# A minibinder against a bacterial phosphoenolpyruvate–glycerone phosphotransferase

The target was a bacterial phosphoenolpyruvate–glycerone phosphotransferase, or possibly one domain of it.

Target sequence: MGGFKNADGKPVLLRMVKEIQDNKAYLGEVDGLIGDGDHGMNMNKGFTVFETRFKDEDISFTDGLDELGMILLNEIGGSMGPIYGTIFMDMAEAGAELEEISLEDFGGMLTAGLDGLCGIVEAKVGDKTLVDTLSPAAKAVGDGAKAGEDFAGTLDKMKEAARAGRDSTKDMTAKYGRSSRLGERSRGVLDAGATSCCIILEAMADGIKEILNG

Starting binder, 74 residues: GIVVLTRAELEALARRMLRKEGVDEDDIDEFIRILKHNIFGDVEDPDDDVEFDDDALDLLIAAYVKRYRKRNGQ

In silico complex, binder last:
């Protein structure tokens, strides 16, 4: 029934930063095929601002998510700033009072982030957005918690769900954003937001597993 | 879609949208600072044009109004 201490979670956030930074060019390529090509640069900018401010500061997992969310809202252009900003700040709020974060707590945080996003967008699964990644990932964690599964094993299932969700966007027609102007021509390419969401969720899973195993 | 307004016109539009949502003037000023980083880019002159995606502006306002209402217990 283990969890991880909220106060120990900064390395998880820095792993997310590292993976976004390492995938800047890839995200630009994916976005550039049917969008404006800015997604990688914008994500890298926001996550690097977080790293610069907090690499040498003590900050908890949930306080760090709140600060990252605010940075993304304030600092990066386009739709992804308010989108990721809302997700991270609502996750942070859901876990703000927790000293230790259990699997059930982590599932509640992911669900809170998804619900917060759905309060400001109309996108649903099937519409070729990051909802296609986050929704099945949140469901996988919630299901694992309800079943009494162990945290690390459930995080592996979350990663599998995120990858399947990302990959499913390849066959979808974009309903939102710049790529929606392409209609059927948007098919055959991954959604950039779904791709970055998968990168973030995988980094989060791997970072948490590292703490759990330590 | 893509819209072009002067910086001053965009600021006035954003203020009008937030007033419609009941946001106080001090908090609207906070939003205008966010708008500088998200949409204005390097445009500083109030008479210069800003090109932006109005869907992105709508999302930014929705995210801010949500934060405002939580901060004020709504």
């Amino acid at each position: 029934m283990g969890g991880f201490k909220n106060a120990d979670g900064k390395p998880v956030l820095l792993r997310m930063v590292k993976e976004i930074q390492d995938n800047k060019a890839y995200l630009g390529e994916v976005d550039g095929l049917i969008g404006d090509g800015d997604h990688g640069m914008n994500m890298n900018k926001g996550f690097t601002v977080f790293e610069t401010r907090f690499k040498d500061e003590d900050i908890s997992f949930t306080d760090g998510l709140d600060e990252l969310g605010m940075i993304l809202l304030n600092e990066i252009g386009g739709s992804m700033g308010p989108i990721y900003g809302t997700i991270f700040m609502d996750m942070a709020e859901a876990g703000a009072e927790l000293e230790e974060i259990s699997l059930e707590d982590f599932g509640g945080m992911l669900t809170a982030g998804l619900d917060g996003l759905c309060g400001i967008v109309e996108a649903k699964v099937g519409d070729k957005t990051l909802v296609d990644t986050l929704s099945p990932a949140a469901k996988a964690v919630g299901d694992g918690a309800k079943a009494g599964e162990d945290f690390a094993g459930t995080l592996d299932k979350m990663k599998e769900a995120a990858r399947a969700g990302r990959d499913s966007t390849k066959d979808m027609t974009a309903k939102y954003g710049r790529s929606s102007r392409l209609g059927e021509r948007s098919r055959g390419v991954l959604d950039a937001g779904a791709t970055s969401c998968c990168i973030i969720l995988e980094a989060m899973a791997d970072g948490i597993k590292e703490i759990l195993n330590g | 879609g893509i819209v072009v307004l002067t910086r001053a016109e965009l600021e006035a539009l954003a203020r009008r949208m937030l007033r419609k949502e009941g946001v106080d003037e001090d908090d609207i000023d906070e939003f205008i600072r966010i708008l500088k980083h998200n949409i204005f880019g390097d445009v500083e002159d109030p008479d210069d044009d800003v090109e932006f995606d109005d869907d992105a502006l709508d999302l930014l306002i929705a995210a801010y109004v949500k934060r405002y209402r939580k901060r004020n217990g709504q």

The site on the target comprised a loop following Asn74, from Glu75 to Gly78, a largely hydrophobic patch around Pro82, Ile83 and Ile120, and an acidic edge at Asp90 and Glu93. The binder's second helix lay against the loop, and its third crossed the patch to reach the acids. All structures and changes in binding described here were computed rather than measured.

## The third helix and the hydrophobic patch

The first mutant changed isoleucine 34 to threonine and alanine 63 to leucine, at positions that touched the target's Asn74 and Pro82, respectively. Once these edits were introduced, the predicted interaction weakened, so the starting sequence remained the working design. Thr34 only grazed Asn74, and Leu63 traded Pro82 for the target's Leu73, Thr86 and Met89. The binder's Leu35 picked up Asn74, and its Arg67 formed a salt bridge to the target's Asp66, suggesting that the helices had settled differently.

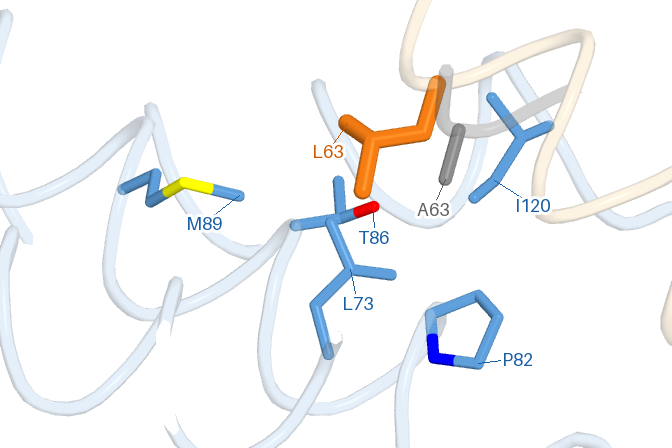
Alanine 63 to leucine beside the target's Leu73, Pro82, Thr86 and Met89, with the old side chain gray, the new one orange and target residues blue. These views use one predicted model apiece and draw its polar contacts as dashes; the discussion ignores those that don't recur across predictions.

Next came leucine 59 to arginine, alanine 63 to lysine and lysine 66 to arginine. Leu59 had nestled among the target's Ser79, Pro82, Ile83 and Ile120, Ala63 had met Pro82, and Lys66 had paired with Asp90. The predicted effect on binding was strongly unfavorable. No reliable binding arrangement emerged, plausibly because long, charged side chains were costly to bury against a hydrophobic surface.

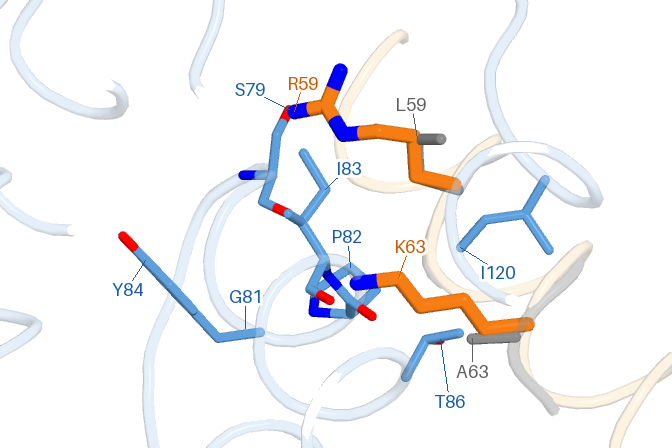
Leucine 59 to arginine and alanine 63 to lysine, overlaid on the earlier design's pose near the target's Ser79, Pro82, Ile83 and Ile120.

Another mutant combined histidine 37 to arginine, where the histidine had only brushed the target's Asn74 and Glu75, with alanine 63 to lysine and lysine 66 to arginine. Engineered into the working design, these edits greatly loosened predicted binding. The binder could not be placed with confidence even with its Leu59 intact, which cast suspicion on the repeated edits.

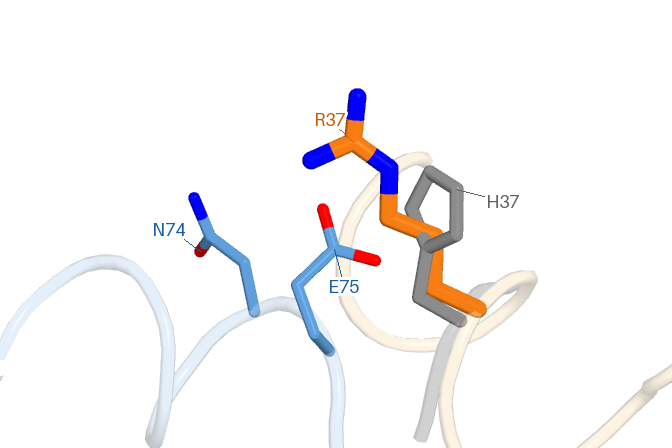
Histidine 37 to arginine, overlaid on the earlier design's pose beside the target's Asn74 and Glu75.

Histidine 37 to arginine and alanine 63 to lysine were then joined by arginine 67 to histidine, removing a side chain that lay against the target's Met89. With these in place, the modelled interaction weakened sharply, and the binder's position was again uncertain. Lysine at binder position 63 was common to these three mutants and the likeliest cause, although it was never tested alone.

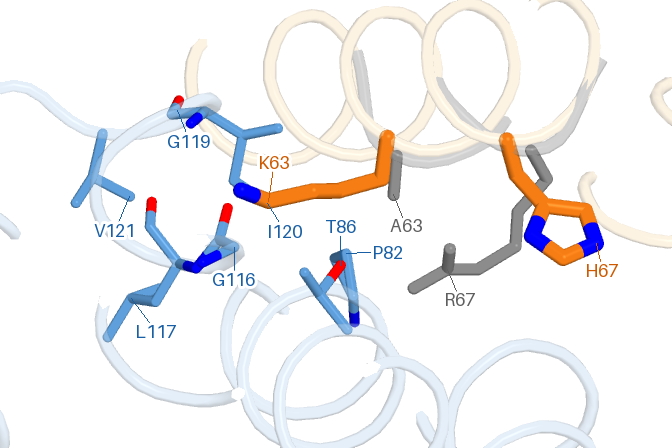
Arginine 67 to histidine and alanine 63 to lysine, superimposed on the earlier design's pose near the target's Pro82, Thr86 and Ile120.

## The loop and the acidic edge

The next mutant took isoleucine 34 to tyrosine, asparagine 38 to tryptophan and lysine 70 to histidine. Ile34 had touched the target's Asn74, Asn38 had hydrogen-bonded to its Ile76 backbone while resting on Gly77, and Lys70 had formed salt bridges to its Asp90 and Glu93. The computed effect was highly unfavorable for binding, and no dependable complex resulted. The large rings may have fitted the loop poorly, and a mostly neutral histidine would have replaced little of the lysine's charge.

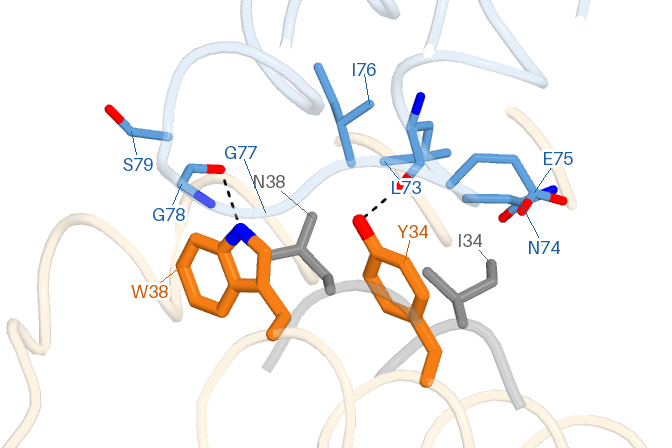
Asparagine 38 to tryptophan and isoleucine 34 to tyrosine along the target's Leu73 to Ser79.

Histidine 37 to asparagine and arginine 67 to glutamine altered a glancing contact with the target's Asn74 and Glu75 and a packing contact with its Met89. Built into the working design, the pair tightened predicted binding, and both edits were carried forward. Asn37 now hydrogen-bonded to the backbone of the target's Asn74, while Gln67 kept the Met89 contact. A short amide suits exposed backbone, so the new bond was a plausible explanation, though either edit could have contributed.

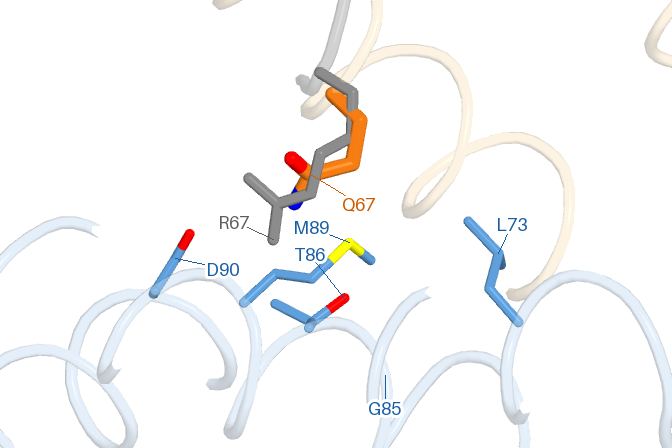
Arginine 67 to glutamine near the target's Leu73, Thr86, Met89 and Asp90.

On that background came asparagine 38 to tryptophan, leucine 60 to aspartate and alanine 62 to valine, at residues touching the target's loop, Pro82 and Ile120, respectively. Once they were introduced, the predicted interaction became far weaker. With no trustworthy placement to inspect, I could only suspect the lost amide and a carboxylate facing the target's nonpolar proline ring.

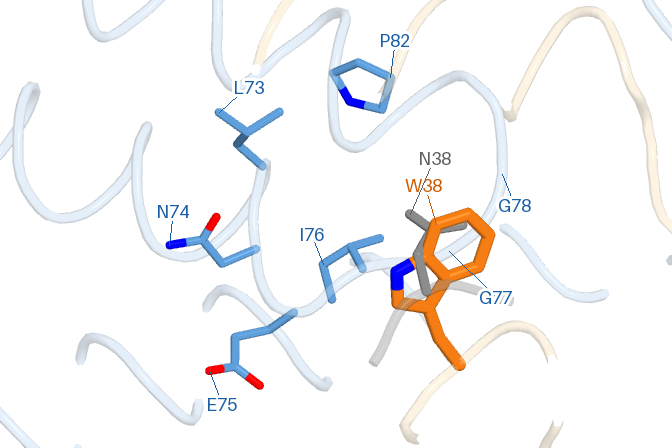
Asparagine 38 to tryptophan beside the target's Asn74, Ile76, Gly77 and Gly78.

The following mutant reverted asparagine 37 to histidine and glutamine 67 to arginine, and added lysine 70 to arginine. The outgoing residues had engaged the target's Asn74 backbone, Met89 and acidic pair, respectively. The predicted effect was unfavorable for binding. His37 hydrogen-bonded instead to the target's Lys45 and Glu75 backbone, and Arg67 reached its Met70 as well as Met89. Arg70 paired with the target's Asp66 and merely leaned on Glu93, while the binder's Leu59 lost the target's Ile83. The new contacts apparently did not repay those surrendered.

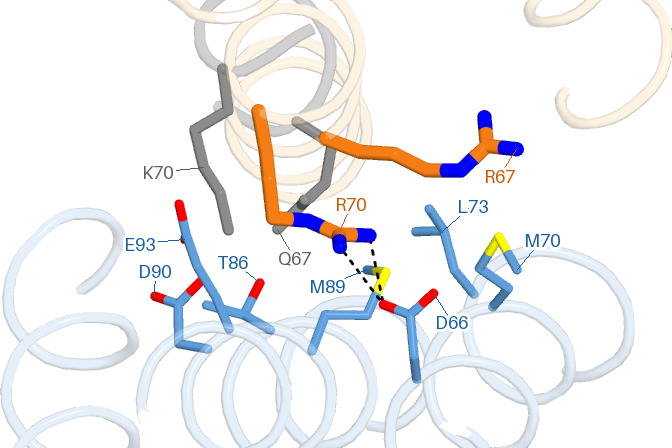
Lysine 70 to arginine and glutamine 67 to arginine among the target's Asp66, Met70, Met89, Asp90 and Glu93.

Asparagine 38 to serine, alanine 63 to leucine and glutamine 67 to tryptophan replaced the binder's contacts with the target's loop, Pro82 and Met89. In the working design, these edits loosened modelled binding severely and left the docking unresolved. Serine may have fallen short of the loop, and the added bulk may have unseated the third helix.

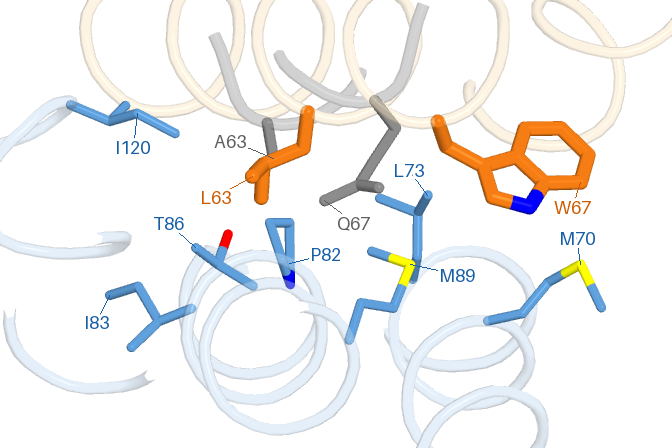
Glutamine 67 to tryptophan and alanine 63 to leucine near the target's Met70, Leu73, Pro82 and Met89.

Asparagine 38 to isoleucine was paired with leucine 59 to lysine, changing the partners of the target's Ile76 backbone and hydrophobic patch. Once both were present, the computed interaction weakened greatly, with no convincing orientation for the binder. Both swaps looked chemically mismatched: an isoleucine side chain cannot hydrogen-bond, and lysine brought charge to a nonpolar surface.

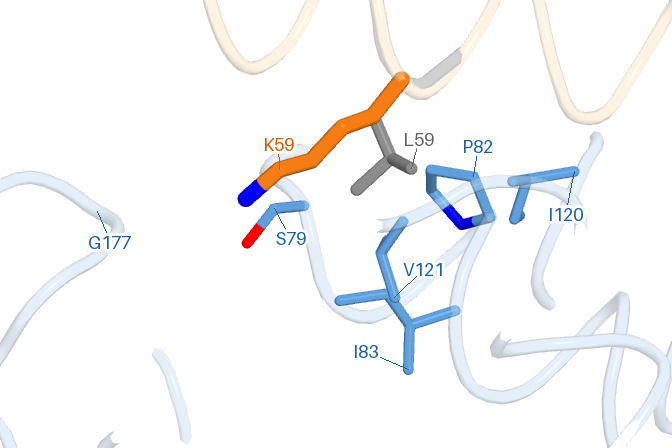
Leucine 59 to lysine, overlaid on the earlier design's pose among the target's Ser79, Pro82, Ile83 and Ile120.

Then came asparagine 37 to glutamine, asparagine 38 to tyrosine and lysine 66 to tyrosine. The asparagines had bonded to target backbone, and Lys66 by now lay against the target's Thr86 and Gly116 while pairing with Asp90. The modelled effect on binding was unfavorable. Gln37 scarcely reached the target's Asn74, although Tyr38 bonded to its Leu73 and Ile76 backbone. Tyr66 covered the target's Thr86, Asp90, Gly116 and Ile120 and hydrogen-bonded to Asp90. Losing the Asn74 bond may have outweighed these gains, but the edits could not be separated.

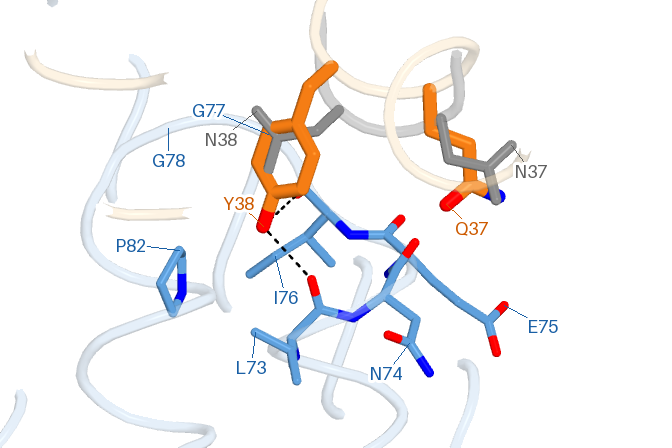
Asparagine 38 to tyrosine and asparagine 37 to glutamine beside the target's Leu73, Asn74, Ile76 and Gly77.

## Around the target's Pro82 and Thr86

Another mutant carried asparagine 38 to glutamate, alanine 63 to tyrosine and lysine 66 to tyrosine, at positions facing the target's loop, Pro82 and Asp90. Engineered into the working design, the set loosened predicted binding drastically. No reliable complex was obtained. A glutamate side chain normally cannot donate a hydrogen bond to backbone, and a ring in place of the binder's Ala63 may have prevented close approach.

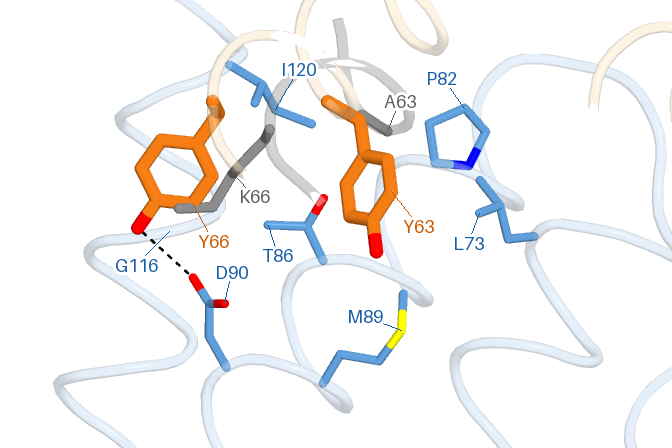
Lysine 66 to tyrosine and alanine 63 to tyrosine near the target's Pro82, Thr86, Asp90 and Ile120.

Glycine 1 to lysine accompanied leucine 60 to glutamine and alanine 63 to arginine. The glycine had made no lasting contact, whereas the other two had rested on the target's Pro82. With these edits introduced, the predicted interaction was much weaker and its geometry uncertain. Surrounding the proline with polar groups seemed a likelier cause than the change at the binder's terminus.

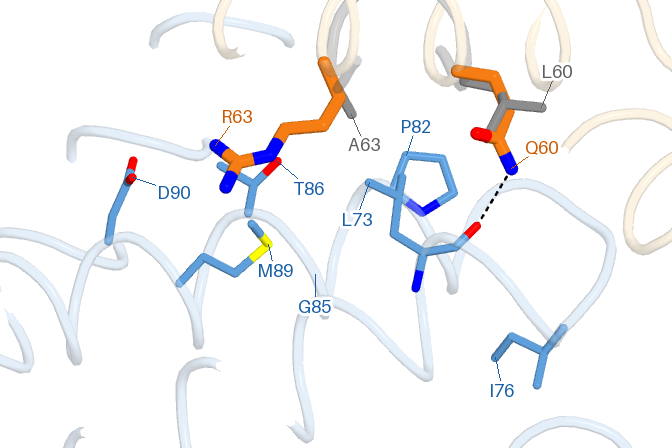
Alanine 63 to arginine and leucine 60 to glutamine near the target's Leu73, Pro82, Thr86 and Met89.

The next edits were arginine 33 to glutamate, alanine 56 to threonine and lysine 66 to tyrosine. Only the lysine had engaged the target steadily, at Thr86, Gly116 and Asp90. The predicted effect was favorable for binding, and this mutant became the working design. Tyr66 spread over those target residues and Ile120, replacing the salt bridge to Asp90 with a hydrogen bond. Thr56 skimmed the target's Gly78 and Ser79, Glu33 made no steady contact, and the binder's Asn37 gained packing against the target's Glu75. The tyrosine plausibly helped by offering a ring to the patch and a hydroxyl to the acid. If so, its companion edits had masked that benefit in earlier mutants.

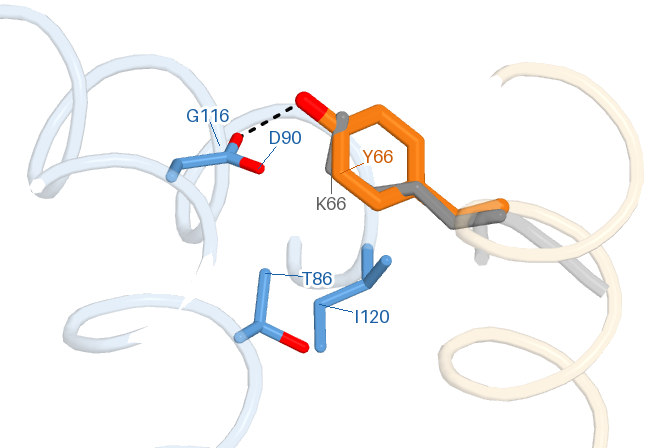
Lysine 66 to tyrosine with the target's Thr86, Asp90, Gly116 and Ile120.

Asparagine 38 to leucine was then combined with alanine 63 to tyrosine. Asn38 had by this stage been bonding to the backbone of the target's Gly78 as well as Ile76, and Ala63 still met Pro82. Placed in the working design, the pair greatly loosened computed binding. Leu38 touched only the target's Asn74, and Tyr63 left Pro82 for its Leu73, Thr86 and Met89. The binder's Thr56 settled against Gly78, but its Ile34 and Asn37 lost their contacts, suggesting that the second helix had slipped from the loop.

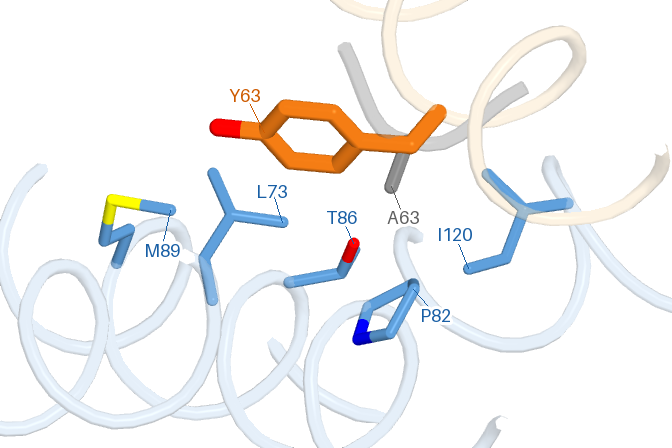
Alanine 63 to tyrosine among the target's Leu73, Pro82, Thr86 and Met89.

Leucine 60 to methionine, alanine 63 to valine and lysine 70 to arginine changed neighbours of the target's Pro82 and the partner of its acidic pair. Once they were introduced, the modelled interaction weakened steeply. Val63 touched the target's Leu73, Pro82 and Ile120, but Met60 hardly reached Pro82, and Arg70 lost the salt bridges and only brushed Met89. The binder's Asn37 and Ala62 also lost their contacts. Even conservative swaps seemed able to disturb the seating of both helices.

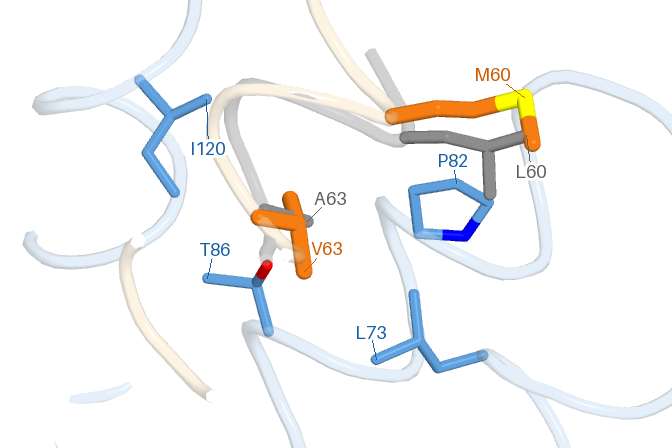
Alanine 63 to valine and leucine 60 to methionine beside the target's Leu73, Pro82, Thr86 and Ile120.

## Beyond the rim of the interface

Valine 3 to glutamate, in the binder's first strand, came with aspartate 27 to alanine and phenylalanine 40 to isoleucine in its second helix. None of the old residues had touched the target consistently. The predicted effect was favorable for binding, and all three edits were kept. The new residues made no steady contacts either, so the interface did not explain the gain.

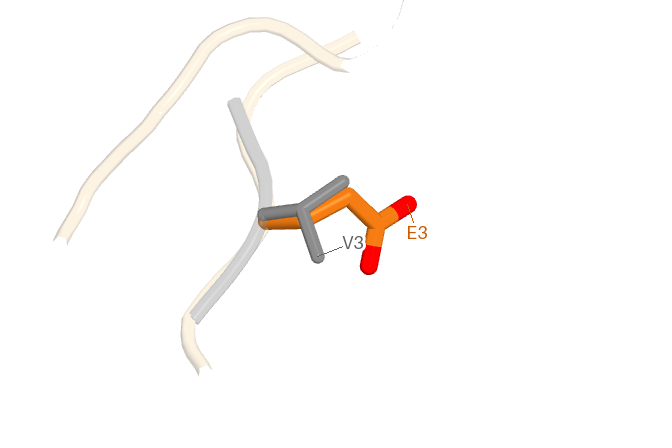
Valine 3 to glutamate, with no target residue near enough to be drawn.

## The interface as a whole

That mutant was the best design overall, with far better predicted binding than the start. It carried Glu3, Ala27, Glu33, Asn37, Ile40, Thr56, Tyr66 and Gln67 as its changes, and its interface was modelled with confidence.

Final sequence: GIEVLTRAELEALARRMLRKEGVDEDAIDEFIEILKNNIIGDVEDPDDDVEFDDDTLDLLIAAYVYQYRKRNGQ

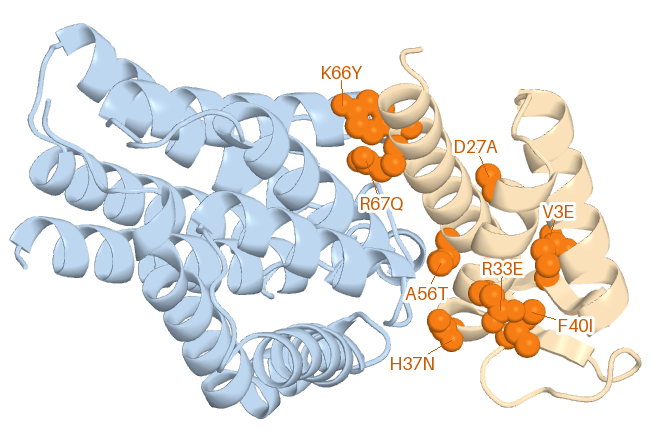
The whole final complex, with the target pale blue, the binder pale orange and side chains that differ from the start as orange spheres.

At the target's loop, the predictions favored short amides that bonded to backbone, namely the binder's Asn37 and Asn38, with its Ile34 packed alongside. Over the hydrophobic patch they favored leucines at binder positions 59 and 60 and a small alanine at 63. Toward the acidic edge they favored Tyr66 spanning the target's Ile120 and Asp90, Gln67 against its Met89, and Lys70 pairing with its Asp90 and Glu93.

The changes to avoid, on these predictions, were charged or polar side chains at binder positions 59 and 60, anything larger than alanine at 63, and replacement of Asn38 or Lys70. Because edits always came in groups, each of these preferences was inferred from the pattern across mutants. Overall, the predictions favored a binder that sat close against the target's Pro82, held by backbone hydrogen bonds on one side and complementary charge on the other.